# An antibody Fv against a BolA family transcriptional regulator

The target is a BolA family transcriptional regulator from Alphaproteobacteria.

Target sequence: MPVSYDQISELLTKNMPDAKWELIDMVGDNNHWSLTITSEHFKGKPRVMQHKMVNEALKTILGGDLHALKITTKTEG

Starting Fv, numbered sequentially along each chain: VH: EVQLQESGPSLVKPSQTLSLTCSVTGDSITDNYWSWIRKFPGNKLEYMGYISDEGDAHYHPSLKSRISITRDTSKNQYYLQLNSVTTEDTATYYCARIQFLYWGQGTSVTVSS VL: DIVLTQSPATLSVTPGDSVSLSCRASQSVDDKFHWYQQKSHESPRLLIKYVKHRASGIPSRFSGSGSGTDFTLSINSVETEDFGMYFCQQAKGTNPTFGGGTKLEIK

Backbone model:
Amino acid sequence: MPVSYDQISELLTKNMPDAKWELIDMVGDNNHWSLTITSEHFKGKPRVMQHKMVNEALKTILGGDLHALKITTKTEG
Amino acid sequence: EVQLQESGPSLVKPSQTLSLTCSVTGDSITDNYWSWIRKFPGNKLEYMGYISDEGDAHYHPSLKSRISITRDTSKNQYYLQLNSVTTEDTATYYCARIQFLYWGQGTSVTVSS
Amino acid sequence: DIVLTQSPATLSVTPGDSVSLSCRASQSVDDKFHWYQQKSHESPRLLIKYVKHRASGIPSRFSGSGSGTDFTLSINSVETEDFGMYFCQQAKGTNPTFGGGTKLEIK
């Protein structure tokens, strides 16, 4: 059931190697993760497409063991 | 970048209420969970509680009867109130963003007559 | 509450030595385990998050390991700026707790 920091971070490193990100389990329950992620590949894309790119990177765990993920995408920063 | 700054009195008399403010910049307080931690003389750290991204507060059971954590989203600030203080509440108080990844500078509070 | 027991309480070393700091939890904390450094008159600084992941800006001489209840912070070739207090912290659930600290001091 729990999704570990390593499971999420390994997928981001593998599938979005250019990205810089901060990942936090907001209350330590493996159910309320917050991800802030910056990528050059977000530039010029609408926010919904930026979120789709992140969802694709995490698709193997998204919707199953990863129940609540707050995603904040940035083009700079 | 995210920054947190504590403010409030450095001296409080016993039986009074300690009130502290945490001012947050670089992030919205509605986007994360925000906590208060204190460090006693002798280097003991104590987690006090947090306020969620939805504004719900959760407290350590040992403080539950006298602690309140609230926020003002328009000022991007959150607050600690600790009622009925004693000299045992003398500590450095820190605000911190969830999981303690970002800490304020700390504010020293002495409880003394 | 989950009790974290740090050992040793004080560790006296010469710069250049390699050291290990221990933290034992009274029950499993999963990967919700972090290490902090605190120097005199400073706020705690996150060193290692989620057992083994160095925080931004932390030198590679710091590393973390362990699982379940037993965790170790390793410092390879201690430098003079490394002296100070080290705290472990568990953040499983709504009641995080801290260890009592290990003081790293010059021999």
């Amino acid at each position: 059931m729990p999704v570990s920091y390593d499971q999420i971070s390994e997928l981001l490193t593998k599938n979005m190697p250019d990205a810089k990100w901060e990942l936090i389990d907001m209350v330590g329950d493996n159910n309320h993760w917050s991800l802030t992620i910056t990528s050059e590949h977000f530039k010029g894309k609408p926010r919904v497409m930026q979120h789709k790119m992140v969802n694709e990177a995490l698709k193997t765990i998204l919707g199953g063991d990863l129940h609540a993920l707050k995603i904040t995408t940035k083009t700079e920063g | 970048e995210v920054q947190l700054q504590e403010s409030g009195p450095s001296l409080v008399k016993p039986s009074q209420t300690l009130s502290l403010t945490c001012s947050v910049t670089g992030d919205s307080i509605t986007d994360n969970y925000w906590s208060w931690i204190r460090k006693f003389p002798g280097n003991k750290l104590e987690y006090m509680g947090y306020i969620s991204d939805e504004g719900d507060a959760h407290y350590h059971p040992s403080l539950k009867s006298r602690i309140s954590i609230t926020r003002d989203t328009s000022k991007n600030q959150y607050y600690l109130q600790l009622n009925s203080v004693t000299t045992e509440d003398t500590a450095t108080y820190y605000c911190a963003r969830i999981q303690f990844l970002y800490w304020g500078q700390g504010t020293s509070v002495t409880v003394s007559s | 509450d989950i009790v974290l027991t740090q050992s040793p309480a004080t560790l006296s070393v010469t710069p250049g030595d390699s050291v290990s700091l221990s933290c034992r939890a009274s029950q499993s904390v999963d990967d919700k385990f972090h290490w902090y450094q605190q120097k005199s008159h400073e706020s705690p600084r996150l060193l290692i998050k989620y057992v083994k992941h160095r925080a931004s800006g932390i030198p590679s001489r710091f590393s973390g390991s362990g699982s379940g209840t037993d965790f170790t912070l390793s410092i390879n070739s201690v430098e003079t700026e490394d002296f100070g207090m080290y705290f472990c912290q568990q953040a499983k659930g709504t009641n995080p707790t801290f260890g009592g600290g290990t003081k790293l001091e010059i021999k």

All structures and effects described here come from computation, not from experiment.

## The heavy-chain loops and CDR-L2

The first mutant combines heavy-chain D53Y in CDR-H2 with heavy-chain I98F in CDR-H3. D53 forms a salt bridge with target K70, while I98 only grazes target I24 and M26. The predicted verdict on this variant is an impaired binder, and the starting design remains the running best. The mutant cannot be placed on the target with confidence, so its contacts are unknown. Losing the charge pair or fitting in two aromatic rings could each be responsible.

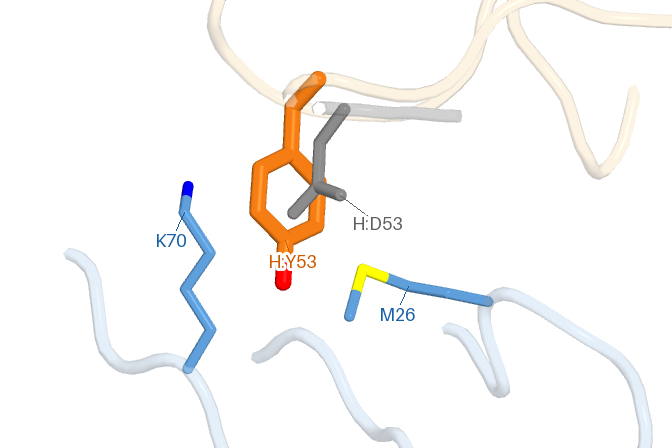
Heavy-chain D53Y with target M26 and K70, showing the old side chain in gray, the new one in orange and target residues in blue. The close-ups each come from a single predicted structure, whose polar contacts are dashed; the discussion ignores those that don't recur across predictions.

Heavy-chain I98H is a single swap of the isoleucine that brushes target I24 and M26. Predicted affinity improves over the running best, and H98 is carried forward. The histidine hydrogen-bonds to the backbone of target M26, which an isoleucine side chain cannot do. That bond appears to outweigh two losses elsewhere: the salt bridge from heavy-chain D31 to target K70, and the packing of light-chain Y50 against target W33.

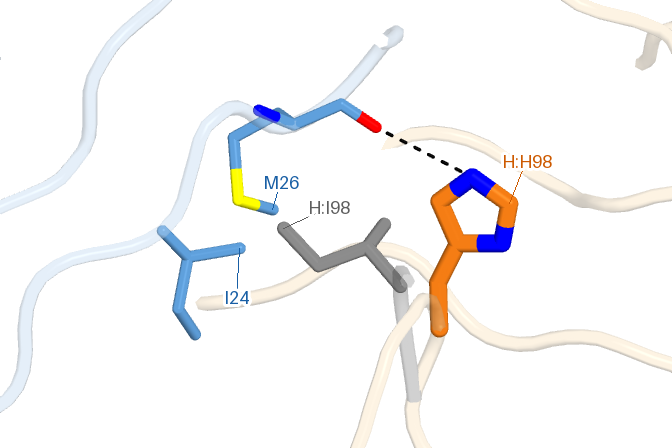
Heavy-chain I98H with target I24 and M26.

Next, heavy-chain Y50I in CDR-H2 is paired with light-chain K52R in CDR-L2. The tyrosine lies lightly against target V27, and the lysine forms a salt bridge with target D6. This variant shows poorer predicted binding and is set aside. R52 keeps the salt bridge, while I50 makes no lasting contact. Heavy-chain D31 regains its salt bridge with target K70, but heavy-chain Q99 loses a hydrogen bond to the target M26 backbone. These mixed changes do not single out either swap as the cause.

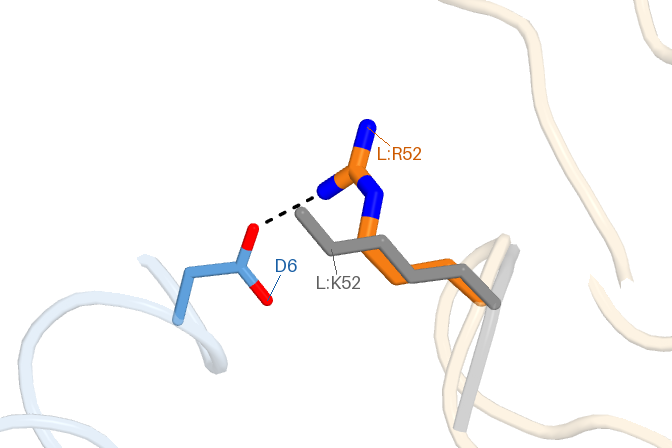
Light-chain K52R with target D6.

## Around target I24, D25 and M26

Heavy-chain Q99G in CDR-H3 comes with light-chain K32N in CDR-L1. Q99 rests against target I24 and hydrogen-bonds to the backbone of target D25 and M26. K32 lies against target D25 and G28, with a salt bridge to D25 and a hydrogen bond to target N30. When introduced together, the swaps are predicted to improve binding, and both join the running best.

G99 only skims target I24, and N32 makes a hydrogen bond to target D25. Their neighbors gain, however: heavy-chain H98 now packs against target M26, light-chain D31 hydrogen-bonds to target N30, and light-chain Y50 recovers target W33. Shorter side chains may let the surrounding residues settle closer, although neither swap can take the credit alone.

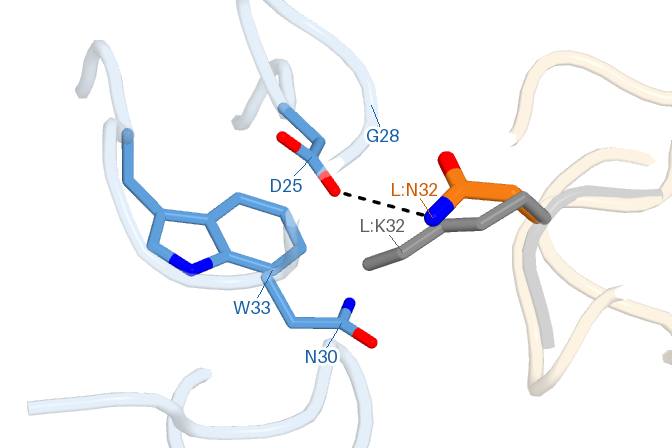
Light-chain K32N with target D25, G28, N30 and W33.

Heavy-chain N32M and Y33F alter adjacent positions in CDR-H1. N32 makes only glancing contact with target I24 and M26, and Y33 leans on M26. The computed verdict is an improved binder, so this mutant becomes the running best. M32 packs against both I24 and M26, and F33 keeps the aromatic contact with M26. A flexible, nonpolar methionine plausibly suits these two hydrophobic side chains better than a short amide does, but the two swaps are only assessed as a pair here.

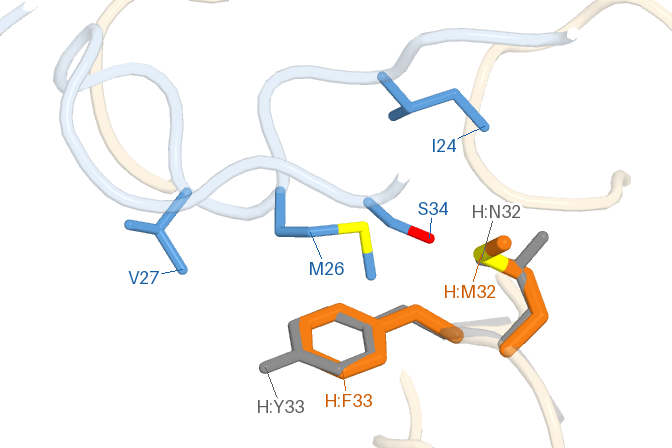
Heavy-chain N32M and Y33F with target I24, M26, V27 and S34.

Heavy-chain H98I puts the starting residue back in place of the histidine, which now both packs against target M26 and bonds to its backbone. Predicted affinity diminishes versus the running best, and H98 stays. Isoleucine again only brushes target I24 and M26. Three light-chain hydrogen bonds also disappear: D31 to the target Y5 backbone, D31 to target N30, and N32 to target D25. Histidine is thus favored in two different backgrounds, probably because it offers a polar group as well as a packing surface.

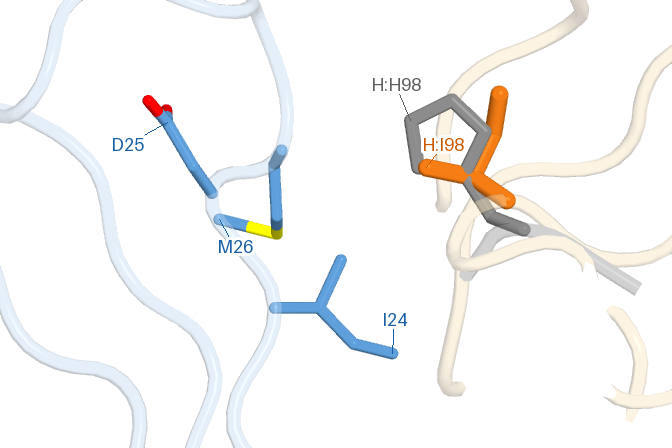
Heavy-chain H98I with target I24, D25 and M26.

Heavy-chain M32G removes the side chain that covers target I24 and M26. The variant shows much poorer predicted binding and is dropped. Glycine has no stable contact with the target. Heavy-chain H98 also stops packing against target M26, heavy-chain D31 loses its backbone hydrogen bond to target K70, and light-chain D31 loses target N30. This single swap suggests that methionine both covers the hydrophobic patch and steadies its neighbors, though glycine may also loosen the loop.

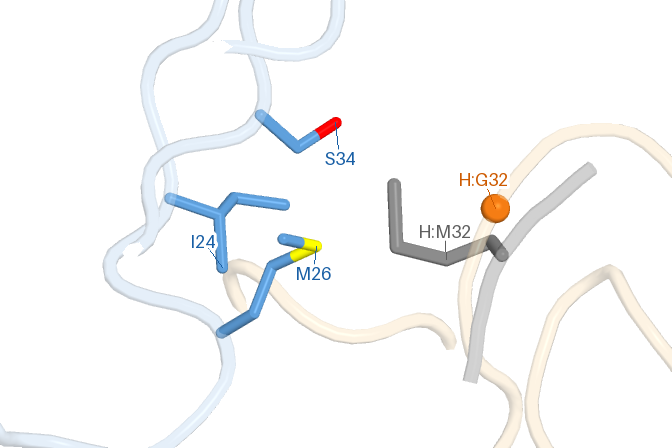
Heavy-chain M32G with target I24, M26 and S34.

## Around target E22 and G28

Heavy-chain R97L and L101F both fall in CDR-H3. R97 forms a salt bridge with target E22, and L101 has no persistent contact with the target. When introduced into this binder, the pair is predicted to impair binding severely, and neither swap is kept.

L97 just reaches target I24, while F101 packs against target E22 and I24. Heavy-chain Y102 gains packing and a hydrogen bond with E22, and heavy-chain M32 reaches target S34, but heavy-chain H98 loses its packing on target M26. The added contacts apparently do not make up for what is lost, most likely the charge pair.

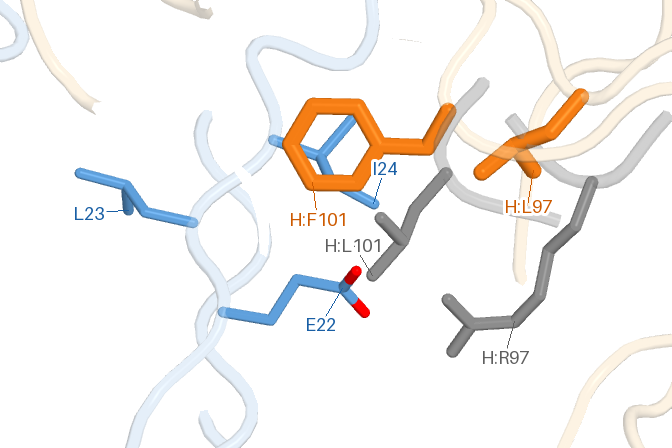
Heavy-chain L101F and R97L with target E22, L23 and I24.

Heavy-chain Y50S and R97D replace the tyrosine that skims target V27 and the arginine paired with target E22. The predicted verdict is a greatly impaired binder, leaving the running best unchanged. S50 has no firm contact, and D97 only grazes target I24. Light-chain K49 takes up a salt bridge with E22, heavy-chain L101 packs against it, and the heavy-chain T30 backbone bonds to target K70.

Meanwhile, heavy-chain M32 loses target M26, light-chain D31 loses the target Y5 backbone, and light-chain Y50 stops packing against target D25. Placing an acid where E22 had a positive partner is a likely cause, though Y50S may contribute.

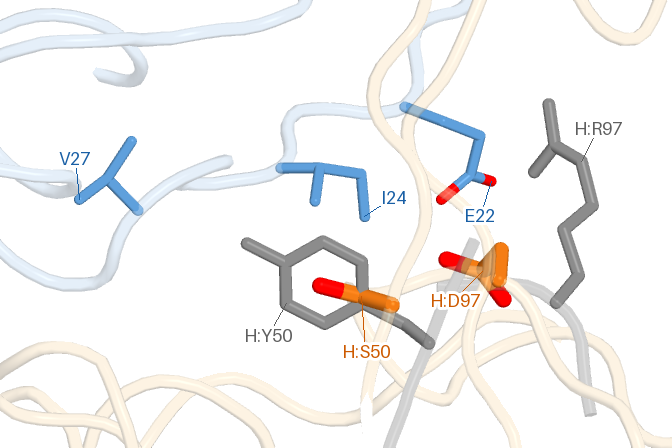
Heavy-chain R97D and Y50S with target E22, I24 and V27.

In CDR-L3, light-chain K92L accompanies light-chain G93Y. K92 brushes target G28, and G93 makes a backbone-to-backbone hydrogen bond with it. Predicted affinity falls below that of the running best, so both swaps are discarded. L92 still only brushes G28, while Y93 keeps the backbone bond and adds packing against target D29. However, light-chain D31 and N32 lose their hydrogen bonds to target Y5, N30 and D25. The altered loop may shift the neighboring CDR-L1 out of position.

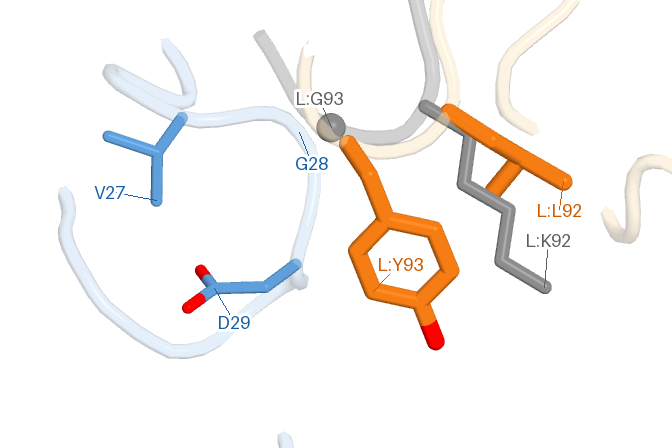
Light-chain G93Y and K92L with target V27, G28 and D29.

Heavy-chain R97S changes only the arginine that pairs with target E22. The variant shows far poorer modelled binding and is not kept. Serine makes no lasting contact, and heavy-chain M32 comes away from both target I24 and M26. Light-chain K49 again forms a salt bridge with E22 and heavy-chain L101 packs against it, without rescuing the result. With the swap isolated, the arginine itself clearly matters to the prediction, perhaps because its salt bridge also holds the heavy chain over the hydrophobic patch.

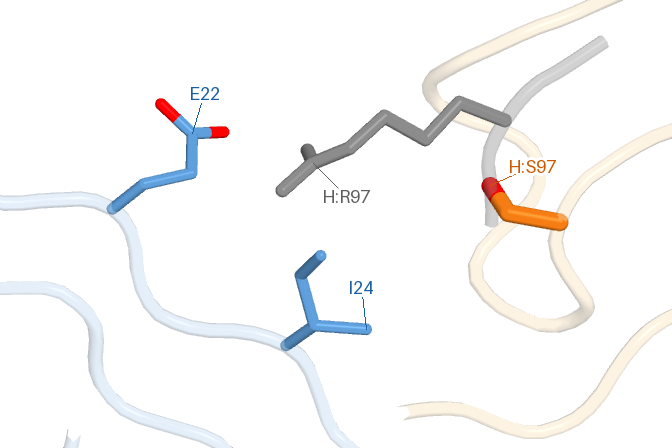
Heavy-chain R97S with target E22 and I24.

## The light-chain framework and the third loops

Light-chain K49F swaps a framework lysine that lightly touches target Y5. When introduced into this binder, it is expected to impair binding, and the lysine stays. F49 does pack against Y5, but light-chain D31 and N32 again lose their hydrogen bonds to target Y5, N30 and D25. Light-chain D31 also ends up close to target D6, another acid. The aromatic contact seems to come at the price of displacing CDR-L1 into an unfavorable meeting of like charges.

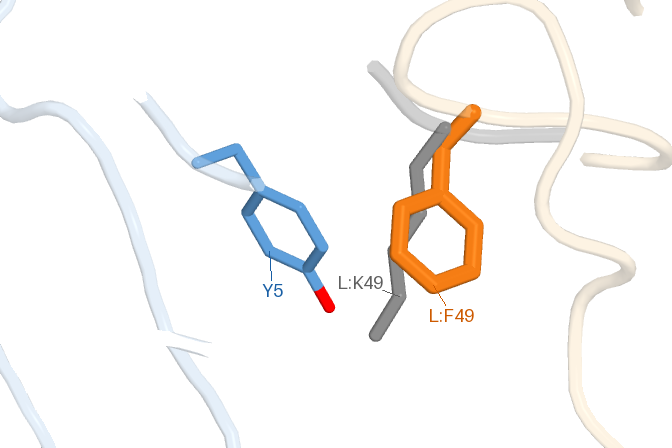
Light-chain K49F with target Y5.

Heavy-chain L101M replaces a CDR-H3 leucine that has no regular contact with the target. The computed verdict is a roughly equivalent binder, and the running best keeps its leucine. Methionine makes no regular contact either, which fits a conservative swap at the margin of the interface.

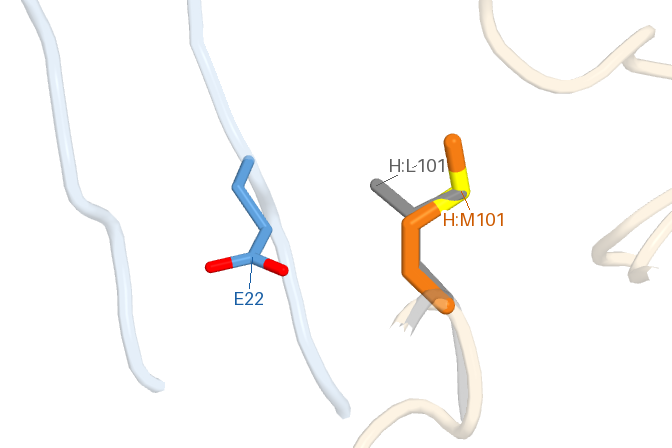
Heavy-chain L101M with target E22.

Heavy-chain H98P replaces the histidine that packs against target M26 and bonds to its backbone. Predicted affinity drops sharply from the running best, and the swap is dropped. Proline only skims target I24, and heavy-chain M32 also loses M26. Like isoleucine, proline cannot supply the side-chain hydrogen bond, and its rigid ring may additionally distort CDR-H3.

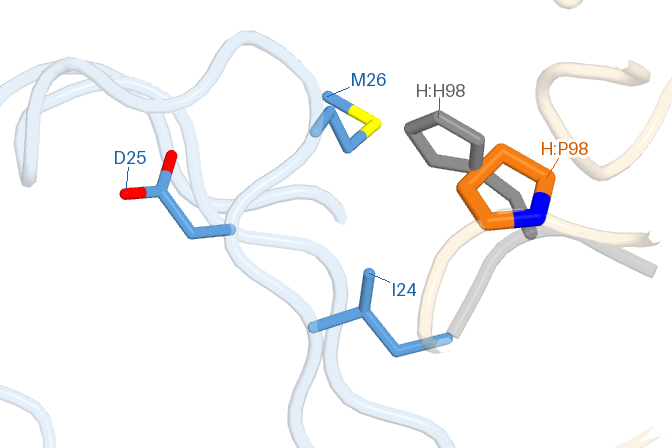
Heavy-chain H98P with target I24, D25 and M26.

Heavy-chain R97H is combined with light-chain G93Q. The arginine pairs with target E22, and the glycine backbone bonds to target G28. This variant shows much poorer predicted binding, and neither swap is carried forward. H97 packs against target I24 without a salt bridge, and Q93 loses the G28 bond and only brushes target V27. Light-chain K49 engages target Y5 and E22, while light-chain D31 and N32 lose their bonds to target Y5, N30 and D25. Histidine, shorter and mostly neutral, is probably a poor substitute for arginine, though G93Q may share the blame.

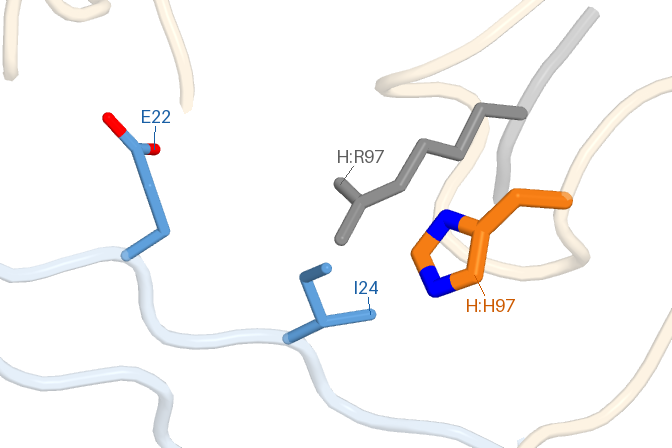
Heavy-chain R97H with target E22 and I24.

## The whole interface

The best design overall carries heavy-chain N32M, Y33F, I98H and Q99G, together with light-chain K32N. It is predicted to bind far better than the starting design, and its interface is modelled with confidence.

Final sequence: VH: EVQLQESGPSLVKPSQTLSLTCSVTGDSITDMFWSWIRKFPGNKLEYMGYISDEGDAHYHPSLKSRISITRDTSKNQYYLQLNSVTTEDTATYYCARHGFLYWGQGTSVTVSS VL: DIVLTQSPATLSVTPGDSVSLSCRASQSVDDNFHWYQQKSHESPRLLIKYVKHRASGIPSRFSGSGSGTDFTLSINSVETEDFGMYFCQQAKGTNPTFGGGTKLEIK

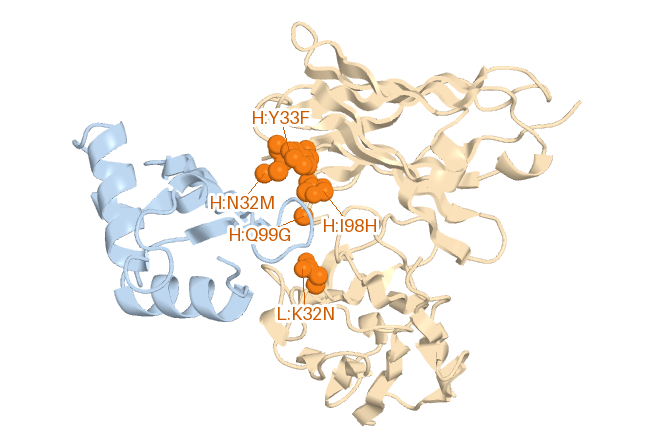
The whole final complex, with the target in pale blue, the binder in pale orange and side chains that differ from the start as orange spheres.

## What this target wants

The predictions favor a binder that covers target I24 and M26 with nonpolar side chains and satisfies the polar groups around them. Heavy-chain M32 covers both residues, F33 adds an aromatic contact with M26, and H98 both packs against M26 and bonds to its backbone. Target E22 is best met by arginine at heavy-chain 97: every mutant that replaces it fares far worse, even when light-chain K49 supplies another salt bridge. The heavy-chain D31 backbone holds target K70.

On the light chain, the favored design uses short polar residues, D31 and N32, to bond to target Y5, N30 and D25. Light-chain Y50 lies against target Y5, D25 and W33, light-chain K52 and H53 meet target D6, and the light-chain G93 backbone bonds to target G28. Heavy-chain 99 can be as small as glycine, at least alongside light-chain N32, and heavy-chain 101 accepts leucine or methionine.

The predictions argue against glycine at heavy-chain 32, isoleucine or proline at heavy-chain 98, and phenylalanine at light-chain 49. More generally, they disfavor added bulk that gains a local contact while costing the E22 salt bridge or the CDR-L1 hydrogen bonds.